# Reshaping a nanobody against a Desulfosporosinus zinc-binding protein

The target is a zinc-binding protein from Desulfosporosinus, possibly a single domain of it.

Target sequence: MKIGIVACSGASNTGILTTKASLKALSKDENLGIVCAMGIPLGLENIVTNAKKHDKFIALNGCELQCATKALATIELKPDQNVVLTKDLNIAKNKNYDEETHLEEVVEFVLDAARSLKEE

Starting nanobody, numbered sequentially along its chain: EVQLAESGGGLVEPGGSLRLSCAASGRASDIQYMGWGRQAPGKQRELVATIFPSGTAFYVDSVKGRFTISRDNAKNTVYLQMNSLKPEDTAVYYCNALVLLSGGRYRNSWGQGTQVTVSS

Predicted starting complex, target first:
């Protein structure tokens, strides 16, 4: 099973955290892959083709704007899990981009979400 | 719907201990993680401990080393062992569950709360 993570572009601490957590989770679960969030709405053929090779999707959004979820929607895909770090994991949004206080918690969330998707 | 039932609050002297319990019922298989939040008078509610199905736990700094969260996955029950209690730990403690909804979205579910009072 191939699970695609679509992360936020990183204009905030929570946005940066989605990318950092994705990279750490990727190293711990071989079923995970990263899908380029920017190339999808730009319609870049190789990126859209790669996205569609995944069986499931986790949209890892930094805030309630849900850019990763919206990116998938442009190619008519819905995430199988749609998480918002500020709302769902109660991580305060700010501009301290280097803060990693919650990094391991988000990594654990992604790994657990992947585990849940494999058990469906 | 997930229903959360807390117990174990009370009055205790500084340095004392309490153990909180929370049983989840209803659609408990949809729970991603469980935790405890607290709300002191005049303050916002804050998550203080969370635990994933793997048993991995996270704490805010103010309670590290004093509080221990644990869970019984078979019973969907979470416990908070609170040791070395201080007057500043006085709050209403709320059980929390992050619940996966249909369509892949999440919702924080909260219990009704149990009062913990630490005073001489």
């Amino acid at each position: 099973m191939k699970i695609g993570i679509v992360a936020c572009s990183g204009a905030s601490n929570t946005g940066i955290l989605t990318t950092k957590a994705s990279l750490k989770a990727l190293s711990k679960d071989e079923n995970l892959g990263i899908v380029c969030a920017m190339g999808i709405p730009l319609g870049l053929e190789n990126i859209v083709t790669n996205a569609k090779k995944h069986d499931k999707f986790i949209a890892l959004n930094g805030c309630e704007l849900q850019c990763a979820t919206k990116a998938l929607a442009t190619i008519e895909l819905k995430p199988d899990q749609n998480v918002v770090l500020t709302k769902d994991l109660n991580i305060a949004k700010n501009k301290n981009y280097d803060e990693e206080t919650h990094l391991e918690e988000v990594v654990e969330f992604v790994l657990d979400a992947a585990r849940s998707l494999k058990e469906e | 719907e997930v229903q959360l039932a807390e117990s174990g609050g009370g009055l205790v002297e500084p340095g004392g201990s309490l153990r909180l319990s929370c049983a989840a019922s209803g659609r408990a298989s949809d729970i991603q993680y469980m935790g405890w939040g607290r709300q002191a008078p005049g303050k916002q509610r804050e998550l203080v401990a969370t635990i994933f199905p793997s048993g991995t736990a996270f704490y805010v700094d103010s309670v590290k080393g004093r509080f221990t969260i644990s869970r019984d996955n078979a019973k969907n029950t979470v416990y908070l062992q609170m040791n070395s209690l201080k007057p500043e730990d006085t709050a209403v403690y709320y059980c929390n569950a992050l619940v996966l909804l249909s369509g892949g979205r999440y919702r924080n579910s909260w219990g009704q709360g149990t009062q913990v009072t630490v005073s001489s």

Every structure and binding outcome here is a computed prediction, and nothing has been measured.

## CDR2 and CDR3

Problem: Do the binder substitutions Phe52Ser and Tyr106Phe loosen its hold on the target?

Solution: Yes, the predicted hold is much weaker, and the starting design remains the incumbent. In CDR2, Phe52 rests against the target's helical residues Glu105, Glu108, Phe109 and Asp112. In CDR3, Tyr106 hydrogen-bonds to target Gln81. The mutant sheds a ring and a hydroxyl and cannot be placed reliably, so either loss may matter.

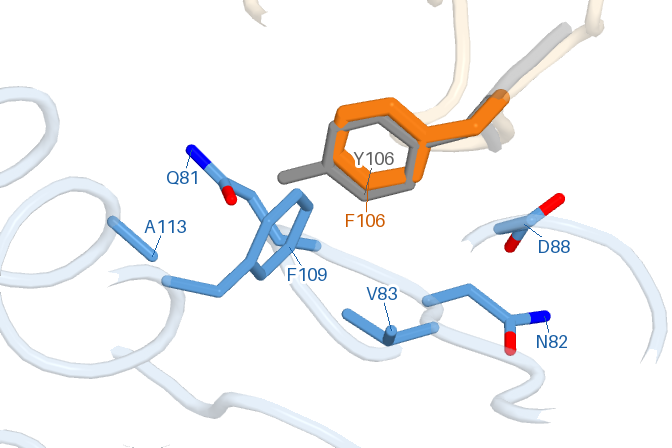
Tyr106Phe near target Gln81, Asp88 and Phe109, with the old side chain gray, the new one orange and target residues blue. Dashes in these pictures mark polar contacts in a single prediction; the text counts only contacts that most of the models share.

Problem: How would you describe the impact of Thr50Trp and Leu100Arg on binding?

Solution: Positive, the prediction says, and this mutant becomes the incumbent. Trp50 in CDR2 keeps threonine's hydrogen bond to target Glu105 and also leans against that residue. In CDR3, Leu100 only grazes target Gln81, whereas Arg100 forms a salt bridge with target Asp112. Added surface and complementary charge could both help.

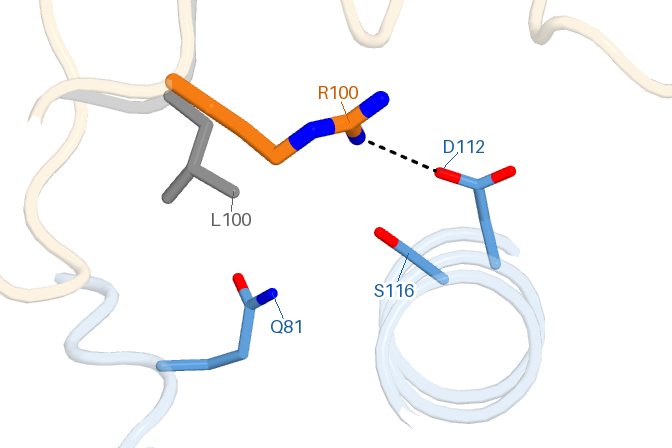
Leu100Arg with target Gln81, Asp112 and Ser116.

Problem: Could Phe52Leu and Phe58Leu give the binder a tighter hold?

Solution: No, the modelled hold is far looser. Leu52 touches target Glu108 and Asp112 but gives up the ring's contacts with Glu105 and Phe109. Leu58, also in CDR2, still meets target Glu104 and Glu105, while binder Trp50 loses its hydrogen bond. Flat rings may cover this helix better than leucines do, though neither substitution is isolated.

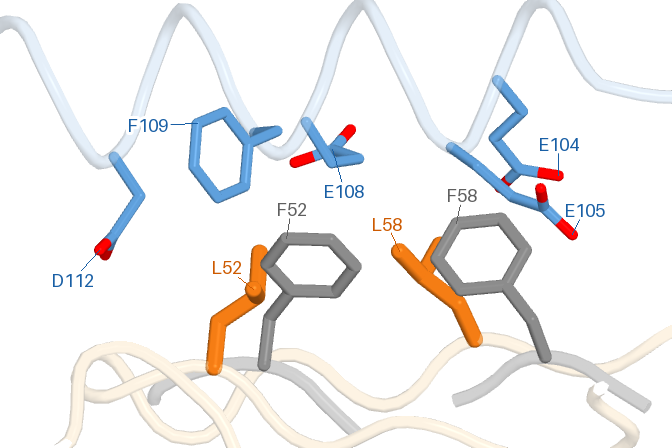
Phe52Leu and Phe58Leu with target Glu104, Glu105, Glu108, Phe109 and Asp112.

Problem: Do Trp50Tyr and Gly104Tyr weaken the binder's grip?

Solution: Yes, sharply, by prediction. In the incumbent, Trp50 engages target Glu105, and Gly104 in CDR3 makes a backbone-to-backbone hydrogen bond with target Asn82. The mutant has no dependable modelled position. A bulky ring may disrupt a loop shape that glycine permits, but replacing the tryptophan could also be responsible.

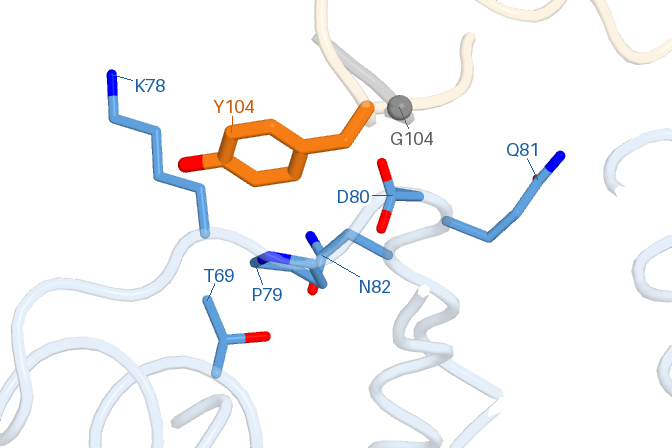
Gly104Tyr near target Pro79, Asp80, Gln81 and Asn82.

Problem: What do Thr56Ile and Arg105Asn do for binding?

Solution: They improve predicted binding, and both carry forward. Ile56 in CDR2 gives up threonine's hydrogen bond to target Glu108 but stays against its side chain. In CDR3, Arg105 merely brushes target Asn82, while the shorter, neutral Asn105 hydrogen-bonds to it. The pair trades one polar contact for another, and the credit cannot be divided here.

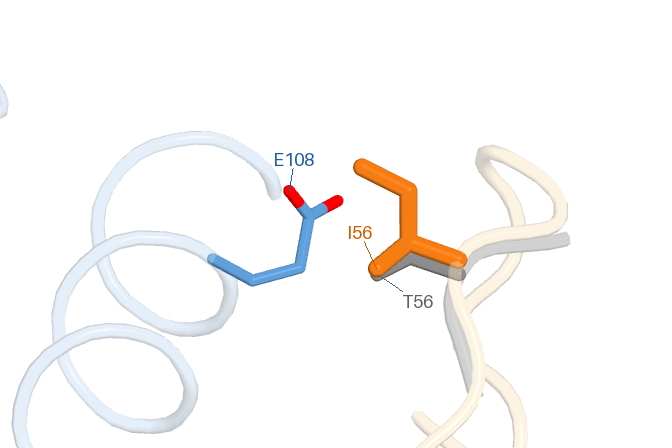
Thr56Ile beside target Glu108.

## CDR1 and CDR2 along the acidic helix

Problem: Could Phe58Arg tighten the hold?

Solution: Yes, a tighter hold is predicted, making this the incumbent. Phe58 lies across target Glu104, Glu105 and Glu108 without answering their charge. Arg58 forms a salt bridge with Glu105 and hydrogen-bonds to the backbone of target Thr101, which probably explains the gain. Binder Trp50, meanwhile, exchanges its Glu105 hydrogen bond for contact with target Asn90.

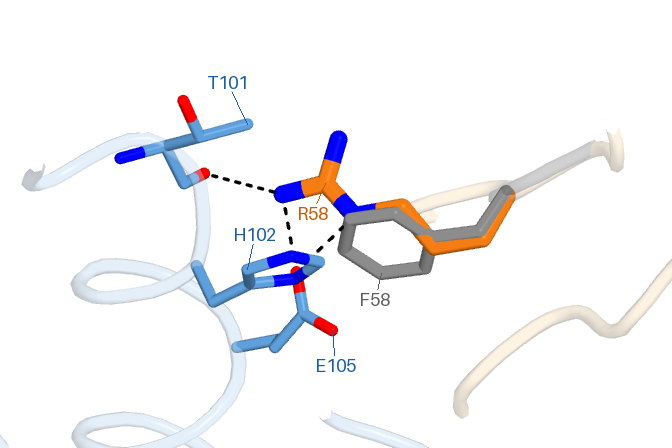
Phe58Arg with target Thr101, His102 and Glu105, the old binder overlaid on the new pose.

Problem: Does Gln32Arg reduce how well the binder holds on?

Solution: Yes, the computed hold is reduced. Gln32 in CDR1 touches target Phe109 and hydrogen-bonds to Asp112. Arg32 keeps the first contact and turns the second into a salt bridge, but binder Phe52 loses touch with target Phe109. Binder Arg100 already sits by Asp112, so another arginine may add little while disturbing its neighbours.

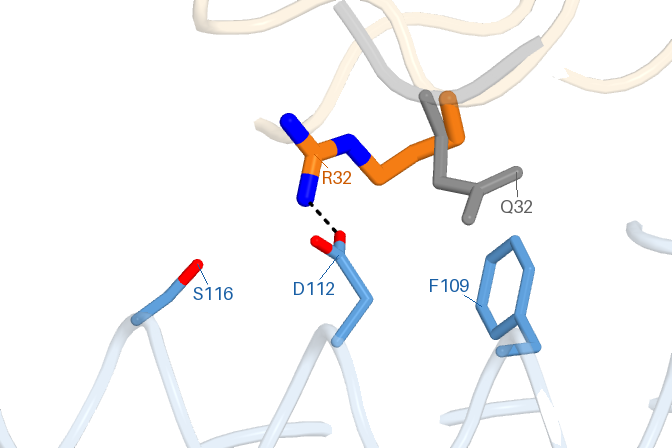
Gln32Arg with target Phe109, Asp112 and Ser116.

Problem: How does binding respond to Gln32Arg together with Trp50Thr?

Solution: Very negatively, in the model. Arg32 bridges to target Asp112 and reaches Gln81 and Ala113, but leaves Phe109. Thr50 gives up tryptophan's contact with target Asn90 and scarcely reaches Glu105, while binder Ile56 comes away from target Glu104 and Glu105. The drop exceeds that of Gln32Arg alone, suggesting that tryptophan's bulk supports this face.

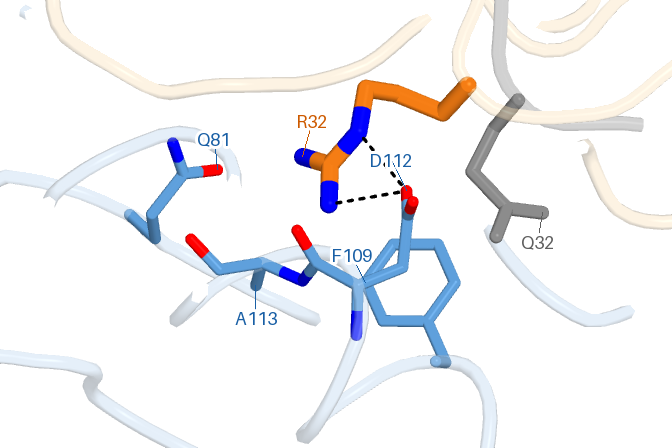
Gln32Arg with target Gln81, Phe109, Asp112 and Ala113.

Problem: Could Ile56Thr give a firmer grip?

Solution: No, the predicted grip is far looser. Ile56 now nestles against target Glu104 and Glu105, whereas threonine only skims Glu108, and binder Ser54 loses its contact with that residue. Glutamates have nonpolar stems beneath their charged tips, and isoleucine probably covers them better.

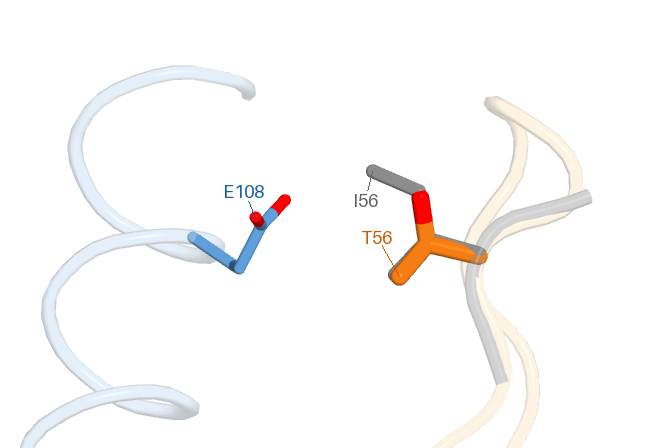
Ile56Thr beside target Glu108, the old binder overlaid on the new pose.

Problem: Does Phe52Tyr loosen the hold?

Solution: No, the modelled hold becomes firmer, and this mutant takes over as incumbent. Tyr52 preserves the ring's contacts with target Glu105 and Phe109 and adds a hydrogen bond to Glu105. That addition seems to outweigh the loss of binder Tyr33's hydrogen bond to the backbone of target Asp88.

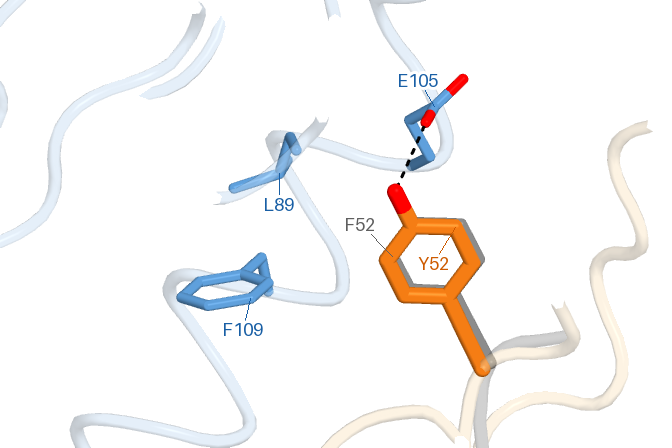
Phe52Tyr with target Leu89, Glu105 and Phe109.

Problem: How would you describe the impact of Ile56Lys?

Solution: Strongly negative for predicted binding. Lysine replaces isoleucine's contacts with target Glu104 and Glu105 with nothing lasting, and binder Gln32 loses its hydrogen bond to target Asp112. Nearby acids do not guarantee a salt bridge. As with threonine, the loss of a well-fitting nonpolar side chain seems the likeliest cause.

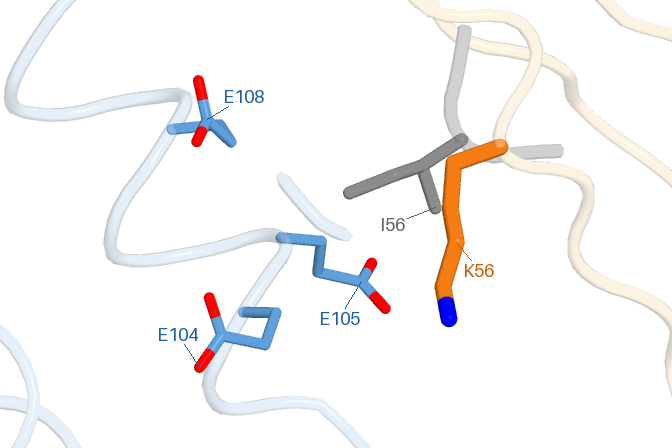
Ile56Lys with target Glu104, Glu105 and Glu108.

Problem: With Tyr52 in place, could Gln32Arg and Trp50Thr tighten the hold?

Solution: No, a looser hold is expected. Arg32 bridges to target Asp112 and hydrogen-bonds to Ser116, but binder Arg100 loses its own bridge to Asp112, which suggests the arginines compete. Thr50 finds no stable partner to replace tryptophan's contact with target Asn90.

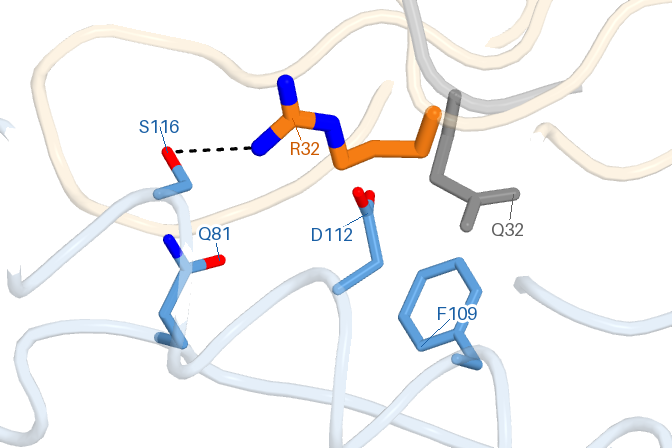
Gln32Arg with target Gln81, Phe109, Asp112 and Ser116.

## CDR3 and the surrounding interface

Problem: Do Gly104Ala and Tyr106Gly weaken the hold?

Solution: Yes, the predicted hold is greatly reduced. The incumbent's Tyr106 hydrogen-bonds to target Gln81 and lies against Asp88 and Phe109, and glycine has no side chain to do either. Alanine may also strain the backbone where Gly104 pairs with target Asn82. The mutant yields no trustworthy complex, so both explanations remain inferences.

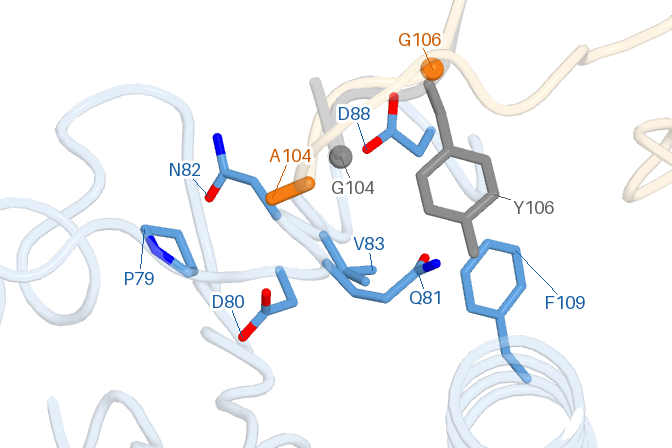
Gly104Ala and Tyr106Gly near target Gln81, Asn82, Asp88 and Phe109, the mutant overlaid on the incumbent's pose.

Problem: What is the effect of Tyr33Arg and Tyr106Phe?

Solution: A large loss in computed binding. In CDR1, Arg33 swaps tyrosine's hydrogen bond to target Asn90 for one to the backbone of Asp88. Phe106 still touches target Asp88 and Phe109 but loses the hydrogen bonds to Gln81 and Lys87. Binder Tyr52 also parts from target Phe109. The missing hydroxyl at 106 is a plausible cause, though Arg33 may share the blame.

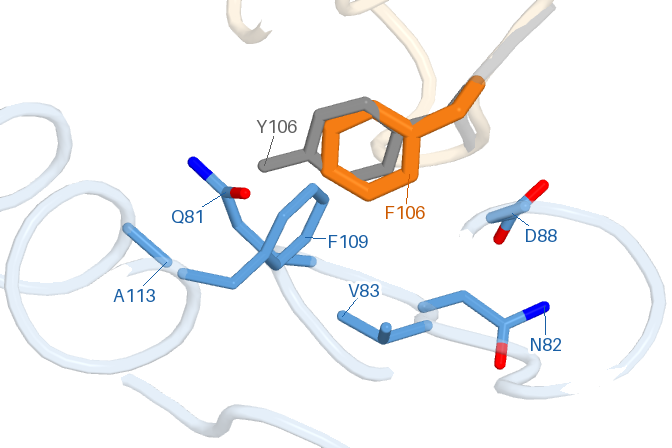
Tyr106Phe with target Gln81, Asn82, Val83, Asp88 and Phe109.

Problem: Could Leu98Met and Arg100Ser give a tighter hold?

Solution: No, a far looser one is predicted. Leu98 in CDR3 sits against target Asp88 and Phe109, while Arg100 bridges to Asp112 and hydrogen-bonds to Ser116. Serine is short and uncharged, and methionine is more flexible than leucine. Either could matter, since the model cannot settle where this mutant sits.

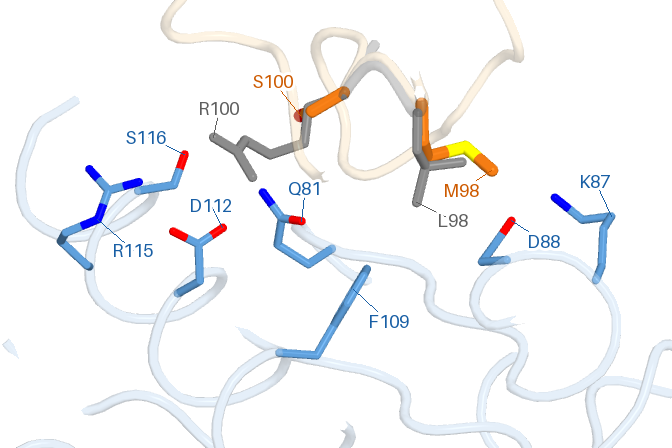
Leu98Met and Arg100Ser near target Asp88, Phe109, Asp112 and Ser116, the mutant overlaid on the incumbent's pose.

Problem: Does Asn105Tyr reduce the binder's grip?

Solution: Yes, drastically, by prediction. Asn105 hydrogen-bonds to target Asn82, and with tyrosine there no convincing bound arrangement emerges. A compact amide may suit this strand better than a large ring, though there are no new contacts to confirm that.

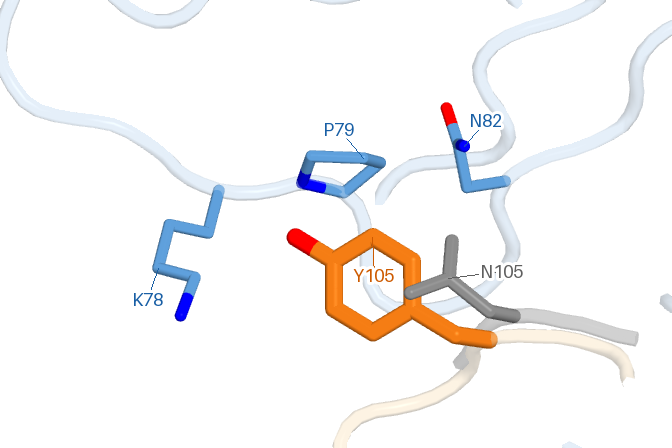
Asn105Tyr with target Lys78, Pro79 and Asn82.

Problem: How would you describe the impact of Arg58Phe?

Solution: Strongly negative in the prediction. The ring lies over target Glu104, Glu105 and Glu108, but arginine's salt bridge to Glu105 and hydrogen bond to Thr101 disappear. Binder Tyr52 also loses hold of target Glu105, suggesting that Arg58 helps position its neighbour.

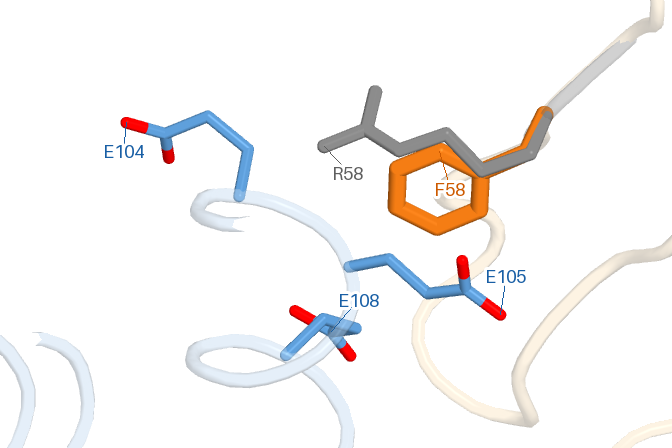
Arg58Phe with target Glu104, Glu105 and Glu108, the old binder overlaid on the new pose.

## What this target wants

The best design carries Thr50Trp, Phe52Tyr, Thr56Ile, Phe58Arg, Leu100Arg and Arg105Asn. It has a confidently modelled interface and is predicted to bind far better than the start.

Its sequence: EVQLAESGGGLVEPGGSLRLSCAASGRASDIQYMGWGRQAPGKQRELVAWIYPSGIARYVDSVKGRFTISRDNAKNTVYLQMNSLKPEDTAVYYCNALVRLSGGNYRNSWGQGTQVTVSS

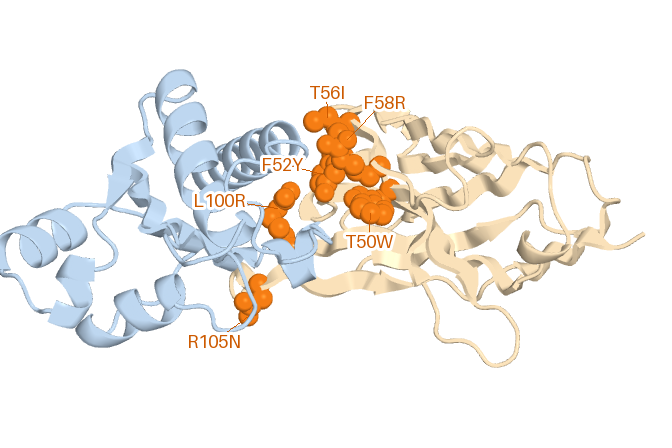
The whole final complex, target pale blue and binder pale orange, with side chains that differ from the start shown as orange spheres.

Along the target's acidic helix, the predictions favor nonpolar cover combined with well-placed polar groups. Binder position 52 does best with tyrosine, touching target Phe109 and hydrogen-bonding to Glu105. Position 56 prefers isoleucine against the target's glutamates, and 58 prefers arginine paired with Glu105. Single substitutions support all three choices. Bulky Trp50 beside target Asn90 and Arg100 at target Asp112 also look useful, although they were only changed alongside other residues.

At the target's strand around Gln81 and Asn82, the predictions favor a compact hydrogen-bonding side chain at binder position 105. They also favor keeping Gly104 and Tyr106, along with Leu98 and Tyr33 nearby, though this evidence comes from paired substitutions.

They argue against large rings at 104 or 105, losing the ring at 52, and threonine or lysine at 56. Positive charge is not welcome everywhere on this acidic surface: the predictions favor neutral Gln32 over a second arginine at target Asp112.